User: How does this 89-residue minibinder sit on its target, a DUF1508 domain-containing protein from Micrococcales?

Target: MAGKYEIFANQPTGFRFRLKASNGDVAVTSENYKTKKSVLEGLDRFRKNAASTNVEDQTLDSLAATE

Starting binder: GPEEEETITDPDLLARIRAALESPSDTLRRFRDGDYTIFLLVDPDGDNEVAVSDRARPNADTEVRLDFDPATGDVTLRIRIRPLSPADD

Modelled complex:
């Protein structure tokens, strides 16, 4: 899925990021960050961790516990 | 403008989030609550970062806020929902 990250000013203050899909749907939105530097660092950390190839399959560990 | 606010109250979900906050790692954790998925990163230095996916409202601006009191273990998860402007292409 080709999408884009957007940095935007939050109301009433601060900065947030969001991931928009190519159709314009908002897939993910962030918490509020007080500074432009912190939102950029937050986005970098999110992208790094979201690109992880590590997979925890919870259907193996909690199959009997919850649905 | 018109906005909505929700507080997430599912005690099992909040307990799982609290457990993650009390066991920091560099791994992005995911917690599903109906149409919400909460993404949580707990830095070993104590900084918490949170984001949300709202499948029910793909055209809304959904803002998540996580408050954690480590002295009491209290976790509050609040969500504010505003209309998304389509002019942000």
């Amino acid at each position: 899925m080709a999408g884009k990250y957007e940095i935007f000013a939050n109301q009433p203050t601060g900065f947030r990021f969001r991931l928009k899909a190519s159709n314009g749907d908002v897939a993910v939105t962030s918490e509020n960050y007080k500074t432009k530097k912190s939102v950029l660092e937050g986005l970098d950390r999110f992208r790094k961790n979201a690109a992880s190839t590590n997979v925890e399959d919870q259907t193996l560990d909690s199959l009997a516990a919850t649905e | 403008g018109p906005e909505e606010e929700e507080t997430i109250t599912d005690p099992d979900l909040l307990a799982r989030i609290r457990a993650a906050l009390e066991s920091p790692s560099d791994t992005l954790r995911r917690f599903r609550d109906g149409d919400y998925t909460i993404f949580l990163l707990v830095d070993p230095d104590g900084d918490n970062e949170v984001a949300v996916s709202d499948r029910a409202r793909p055209n809304a601006d959904t803002e998540v806020r996580l408050d954690f009191d480590p002295a009491t273990g209290d976790v509050t998860l609040r969500i504010r929902i505003r209309p998304l402007s389509p002019a942000d292409d």

Expert: Binder Val50 and Val52 pair backbone to backbone with target Glu31 and Thr29, along a strand edge. Binder Leu28, Phe39 and Leu41 cover the target helix around Arg45, Phe46 and Asn49, while binder Asp61 and Glu63 meet target Arg16. All structures and binding effects here are computed predictions, not measurements.

User: With the best design so far as the parent each time, what does the binder edit Asp89Gln do?

Expert: It ranks better and is kept. The terminal aspartate has no steady contact, and glutamine only grazes target Lys20. Neighbouring binder Asp88 now rests against target Arg18, so the benefit may be indirect.

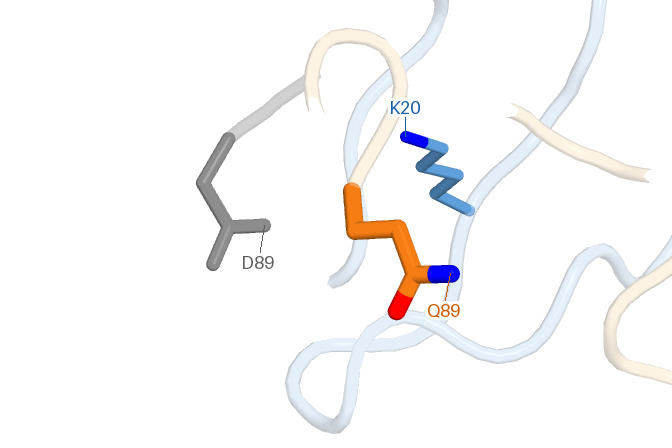
Asp89Gln near target Lys20, with the old binder overlaid on the new pose, the old side chain gray, the new orange and the target blue. Each close-up shows one of several predicted models, with close polar atoms joined by dashes; the description keeps to bonds found in a majority of the models.

User: What about Pro58Ala with Gln89His?

Expert: The predicted effect is strongly negative, and no reliable pose emerges. In the parent, Pro58 lies against target Asp25 and shares a backbone hydrogen bond with target Val26. Its rigid ring may shape that loop, though either edit could be responsible.

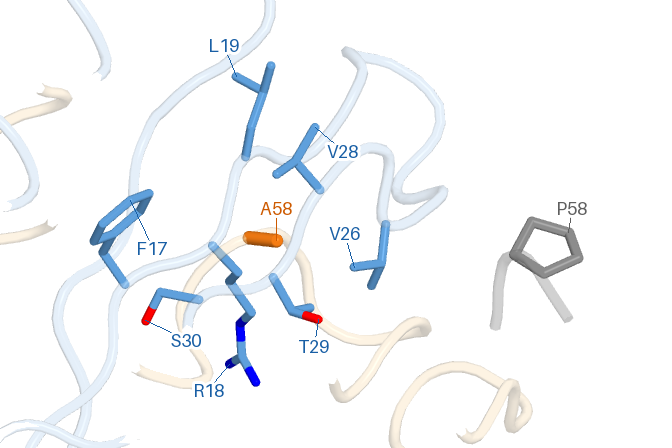
Pro58Ala overlaid on the parent's pose, with target Arg18, Val26 and Val28.

User: And Asp61Gly with Val64Ala?

Expert: This candidate ranks far worse and cannot be placed with confidence. Glycine removes the salt bridge to target Arg16, and alanine shortens a residue that skims target Ser30 and Glu31. Both may also weaken their binder strand.

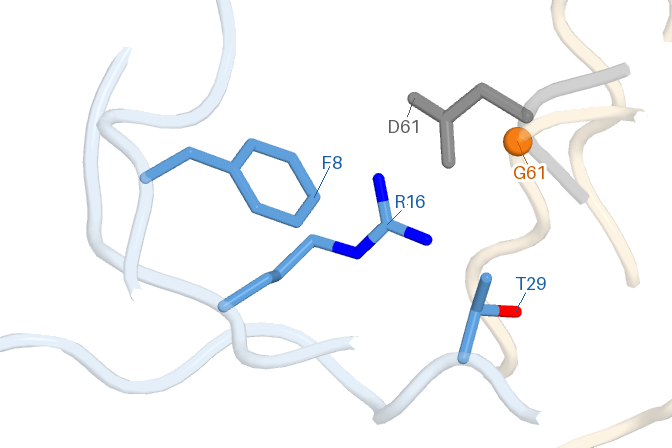
Asp61Gly overlaid on the parent's pose, with target Phe8, Arg16 and Thr29.

User: How does Val64Pro fare?

Expert: It is predicted to diminish binding sharply, leaving the pose uncertain. Valine makes little target contact, so the likelier cause is proline's constrained backbone and missing amide hydrogen, which suit strands poorly.

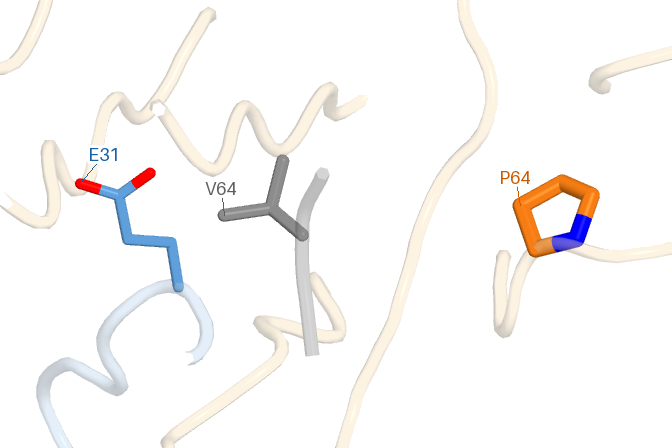
Val64Pro overlaid on the parent's pose, beside target Glu31.

User: What happens with Arg30Thr and Phe39Trp?

Expert: The pair is predicted to boost binding, and both edits carry forward. Tryptophan meets target Val28 and Phe46 as phenylalanine does, perhaps covering that hydrophobic patch more fully. Binder position 30 has no steady contact either way, but may still contribute.

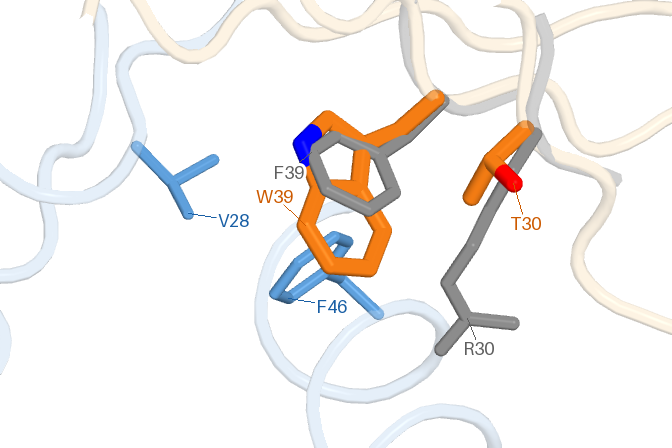
Phe39Trp and Arg30Thr, with target Val28 and Phe46.

User: And Asp47Arg with Asn48Pro?

Expert: The predicted effect is positive, making this the parent. Arginine forms a salt bridge with target Glu31, where aspartate has no lasting partner. Proline, like asparagine, only brushes that glutamate but may stiffen the loop. Binder Glu49 loses its packing against target Arg45 while keeping their salt bridge.

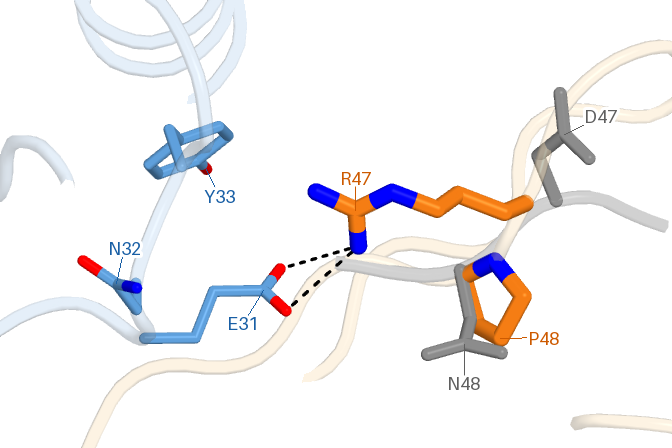
Asp47Arg and Asn48Pro, with target Glu31, Asn32 and Tyr33.

User: What about Leu28Gln with Glu63Ser?

Expert: It ranks far worse. Leucine nestles against target Phe46, Asn49 and Ala50, whereas polar glutamine keeps only the asparagine. Serine gives up glutamate's hydrogen bond to target Asn10 and salt bridge to target Arg16, so two patches lose contacts together.

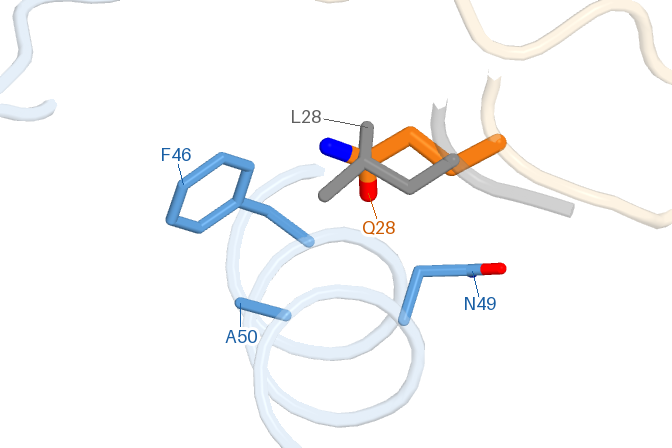
Leu28Gln beside target Phe46, Asn49 and Ala50.

User: How about Glu49Ile with Glu63Leu?

Expert: The predicted effect is strongly negative, with no dependable pose. The parent's Glu49 bonds to target Tyr33 and Arg45, and its Glu63 to target Asn10 and Arg16. Hydrocarbon side chains cannot supply those polar interactions.

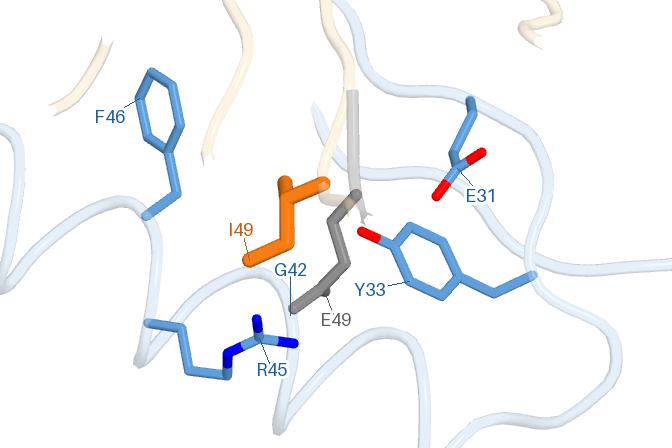
Glu49Ile among target Glu31, Tyr33 and Arg45.

User: What do Pro58Gly and Asn59Tyr do?

Expert: Together they rank far worse, and the placement is uncertain. Glycine may loosen the loop that meets target Asp25 and Val26, while tyrosine adds bulk where asparagine hardly reaches target Asp25. Both candidates lacking binder Pro58 suffer, but neither isolates it.

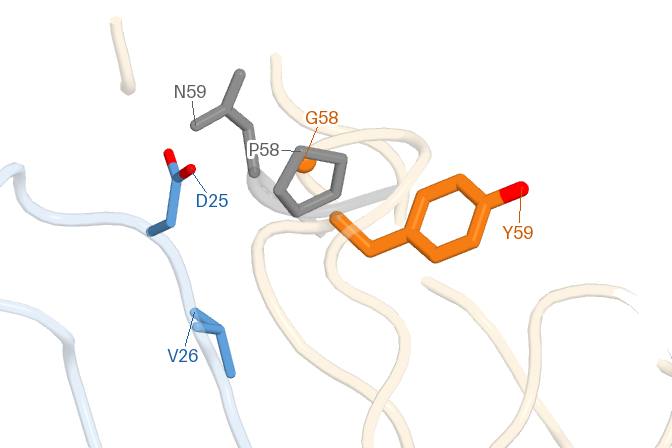
Pro58Gly and Asn59Tyr overlaid on the parent's pose, with target Asp25 and Val26.

User: And Val52His?

Expert: Binding is predicted to diminish greatly, and no trustworthy pose results. Valine's branched side chain favors strands, so it may support the backbone pairing with target Thr29 better than bulkier, polar histidine.

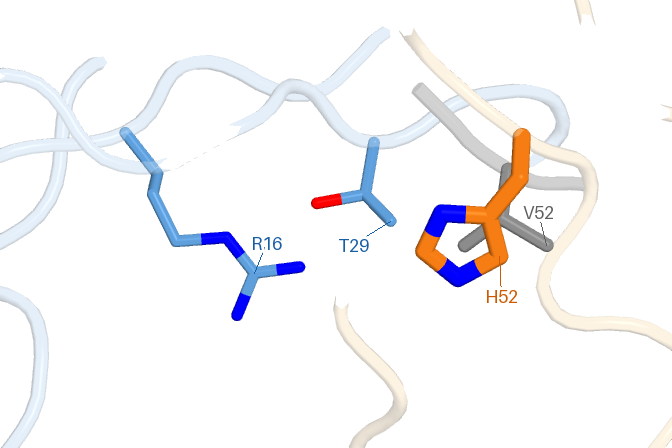
Val52His near target Arg16 and Thr29.

User: What does Asp26Asn change?

Expert: The predicted effect is neutral, so the parent stays. Both residues just graze target Asn49, suggesting the charge matters little here.

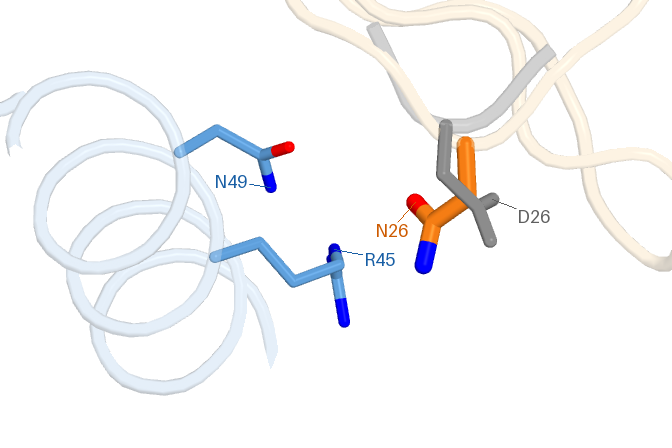
Asp26Asn near target Arg45 and Asn49.

User: And Asp26Leu with Phe31Leu?

Expert: That candidate ranks far worse and lacks a reliable pose. The contacts don't explain it: binder Asp26 scarcely meets the target, and binder Phe31 has no steady contact with it. The binder's own fold may be disturbed.

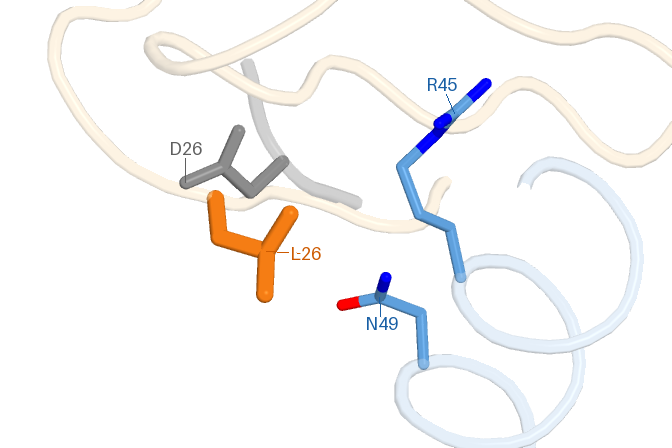
Asp26Leu near target Arg45 and Asn49.

User: How do Leu28Met and Val52Ser fare?

Expert: They are predicted to diminish binding markedly. Methionine keeps target Phe46 and Asn49 but loses target Ala50. Serine retains the backbone bond to target Thr29, though it may support the strand less well. Some contacts appear elsewhere, but binder Arg82 releases target Asn10 and Gln11.

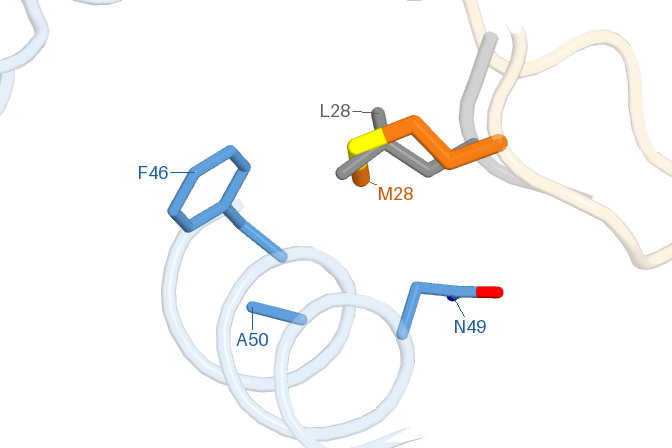
Leu28Met beside target Phe46, Asn49 and Ala50.

User: What about Thr62Gln with Arg82Leu?

Expert: The pair ranks far worse. Glutamine preserves threonine's backbone bonds to target Arg16 and Thr29, but leucine cannot replace arginine's hydrogen bonds to target Asn10 and Gln11. Binder Arg47 and Glu63 also lose their salt bridges. These losses may outweigh relieving the like-charge encounter with target Arg16.

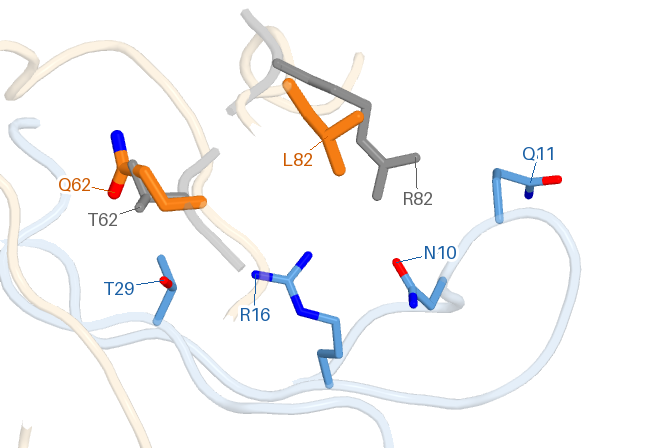
Thr62Gln and Arg82Leu, with target Asn10, Gln11, Arg16 and Thr29.

User: And Asp43Glu?

Expert: It ranks about the same and is not kept. The longer side chain gains a salt bridge to target Arg45, but binder Arg47 loses its bridge to target Glu31 and sits near that same arginine. The changes plausibly cancel.

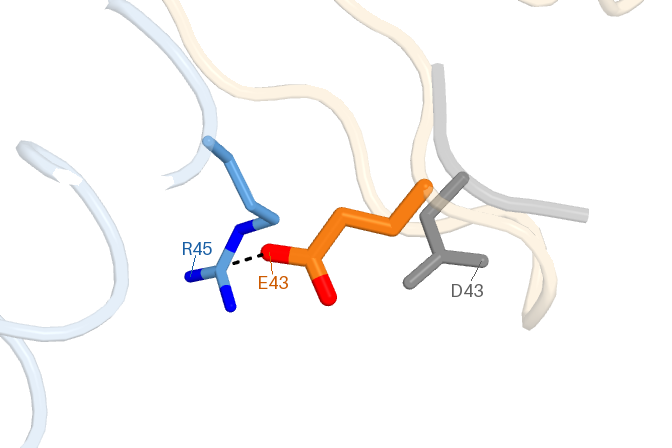
Asp43Glu beside target Arg45.

User: What does Glu63Ser do alone?

Expert: Its predicted effect is strongly negative. Short, neutral serine loses the bonds to target Asn10 and Arg16, and binder Thr62, Arg80 and Arg82 also shed hydrogen bonds, suggesting glutamate organizes a network. This edit could account for the earlier result with Leu28Gln, whose own cost remains unknown.

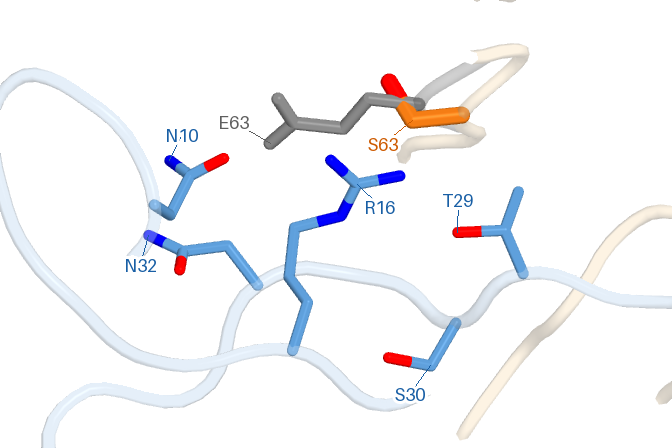
Glu63Ser among target Asn10, Arg16, Thr29 and Ser30.

User: How about Glu63Tyr with Leu84Trp?

Expert: This ranks far worse, without a convincing pose. Tyrosine lacks the charge to pair with target Arg16, and tryptophan may crowd the spot where leucine rests on target Val26.

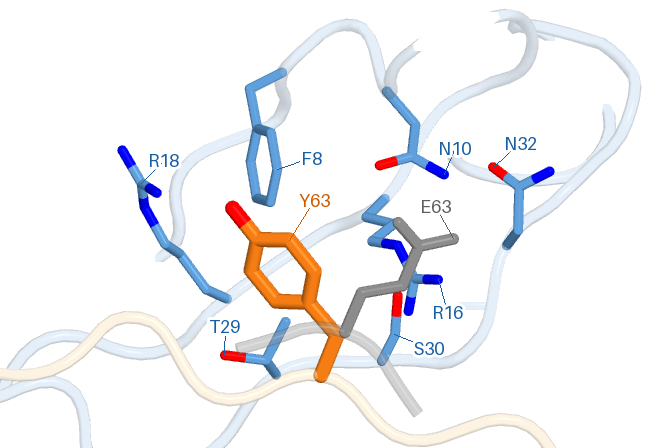
Glu63Tyr among target Phe8, Asn10, Arg16 and Asn32.

User: And Glu63Trp with Asp88His?

Expert: They are predicted to diminish binding substantially. Tryptophan lies against target Arg16 and Asn32 but loses glutamate's polar bonds. Histidine abandons aspartate's salt bridge to target Arg18 and backbone bond to target Lys20. Packing seemingly cannot make up for those losses.

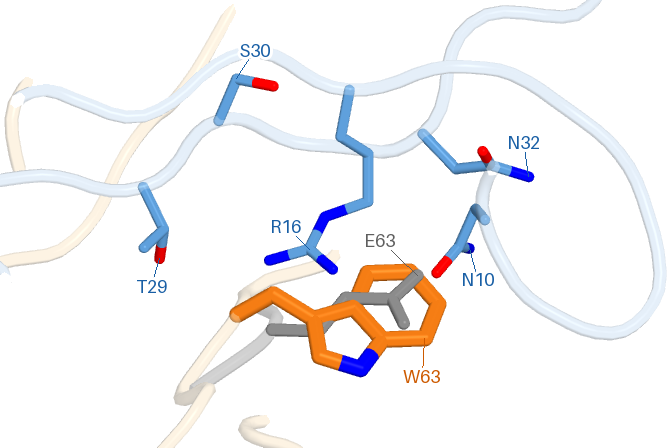
Glu63Trp among target Asn10, Arg16 and Asn32.

User: Which candidate ranks best overall?

Expert: The one combining Arg30Thr, Phe39Trp, Asp47Arg, Asn48Pro and Asp89Gln. It ranks far better than the start, with a confidently predicted interface.

Its sequence: GPEEEETITDPDLLARIRAALESPSDTLRTFRDGDYTIWLLVDPDGRPEVAVSDRARPNADTEVRLDFDPATGDVTLRIRIRPLSPADQ

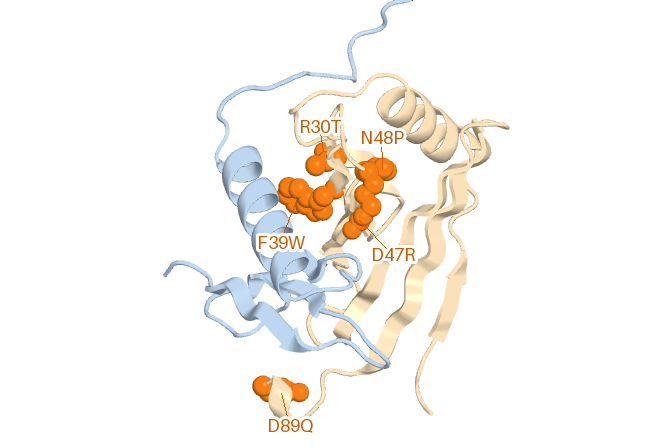
The whole final complex, target pale blue and binder pale orange, with side chains that differ from the start as orange spheres.

User: What does this target want from a binder?

Expert: The predictions favor strand pairing with target Thr29 and Glu31, carried by binder Val50 and Val52. Beside it, they favor hydrophobic cover for target Val28 and Phe46, from leucine at binder position 28 and a large aromatic at 39.

They also favor acids facing the target's arginines. The clearest case is binder Glu63 against target Arg16. Support for binder Glu49, Asp61 and Asp88 comes only from paired edits, as does that for binder Arg47 opposite target Glu31, binder Arg82 by target Asn10 and Gln11, and a rigid proline at binder position 58.

The predictions argue against trading those acids for neutral side chains, however large, and against proline at binder position 64 or histidine at 52, where the strands probably need to keep their shape.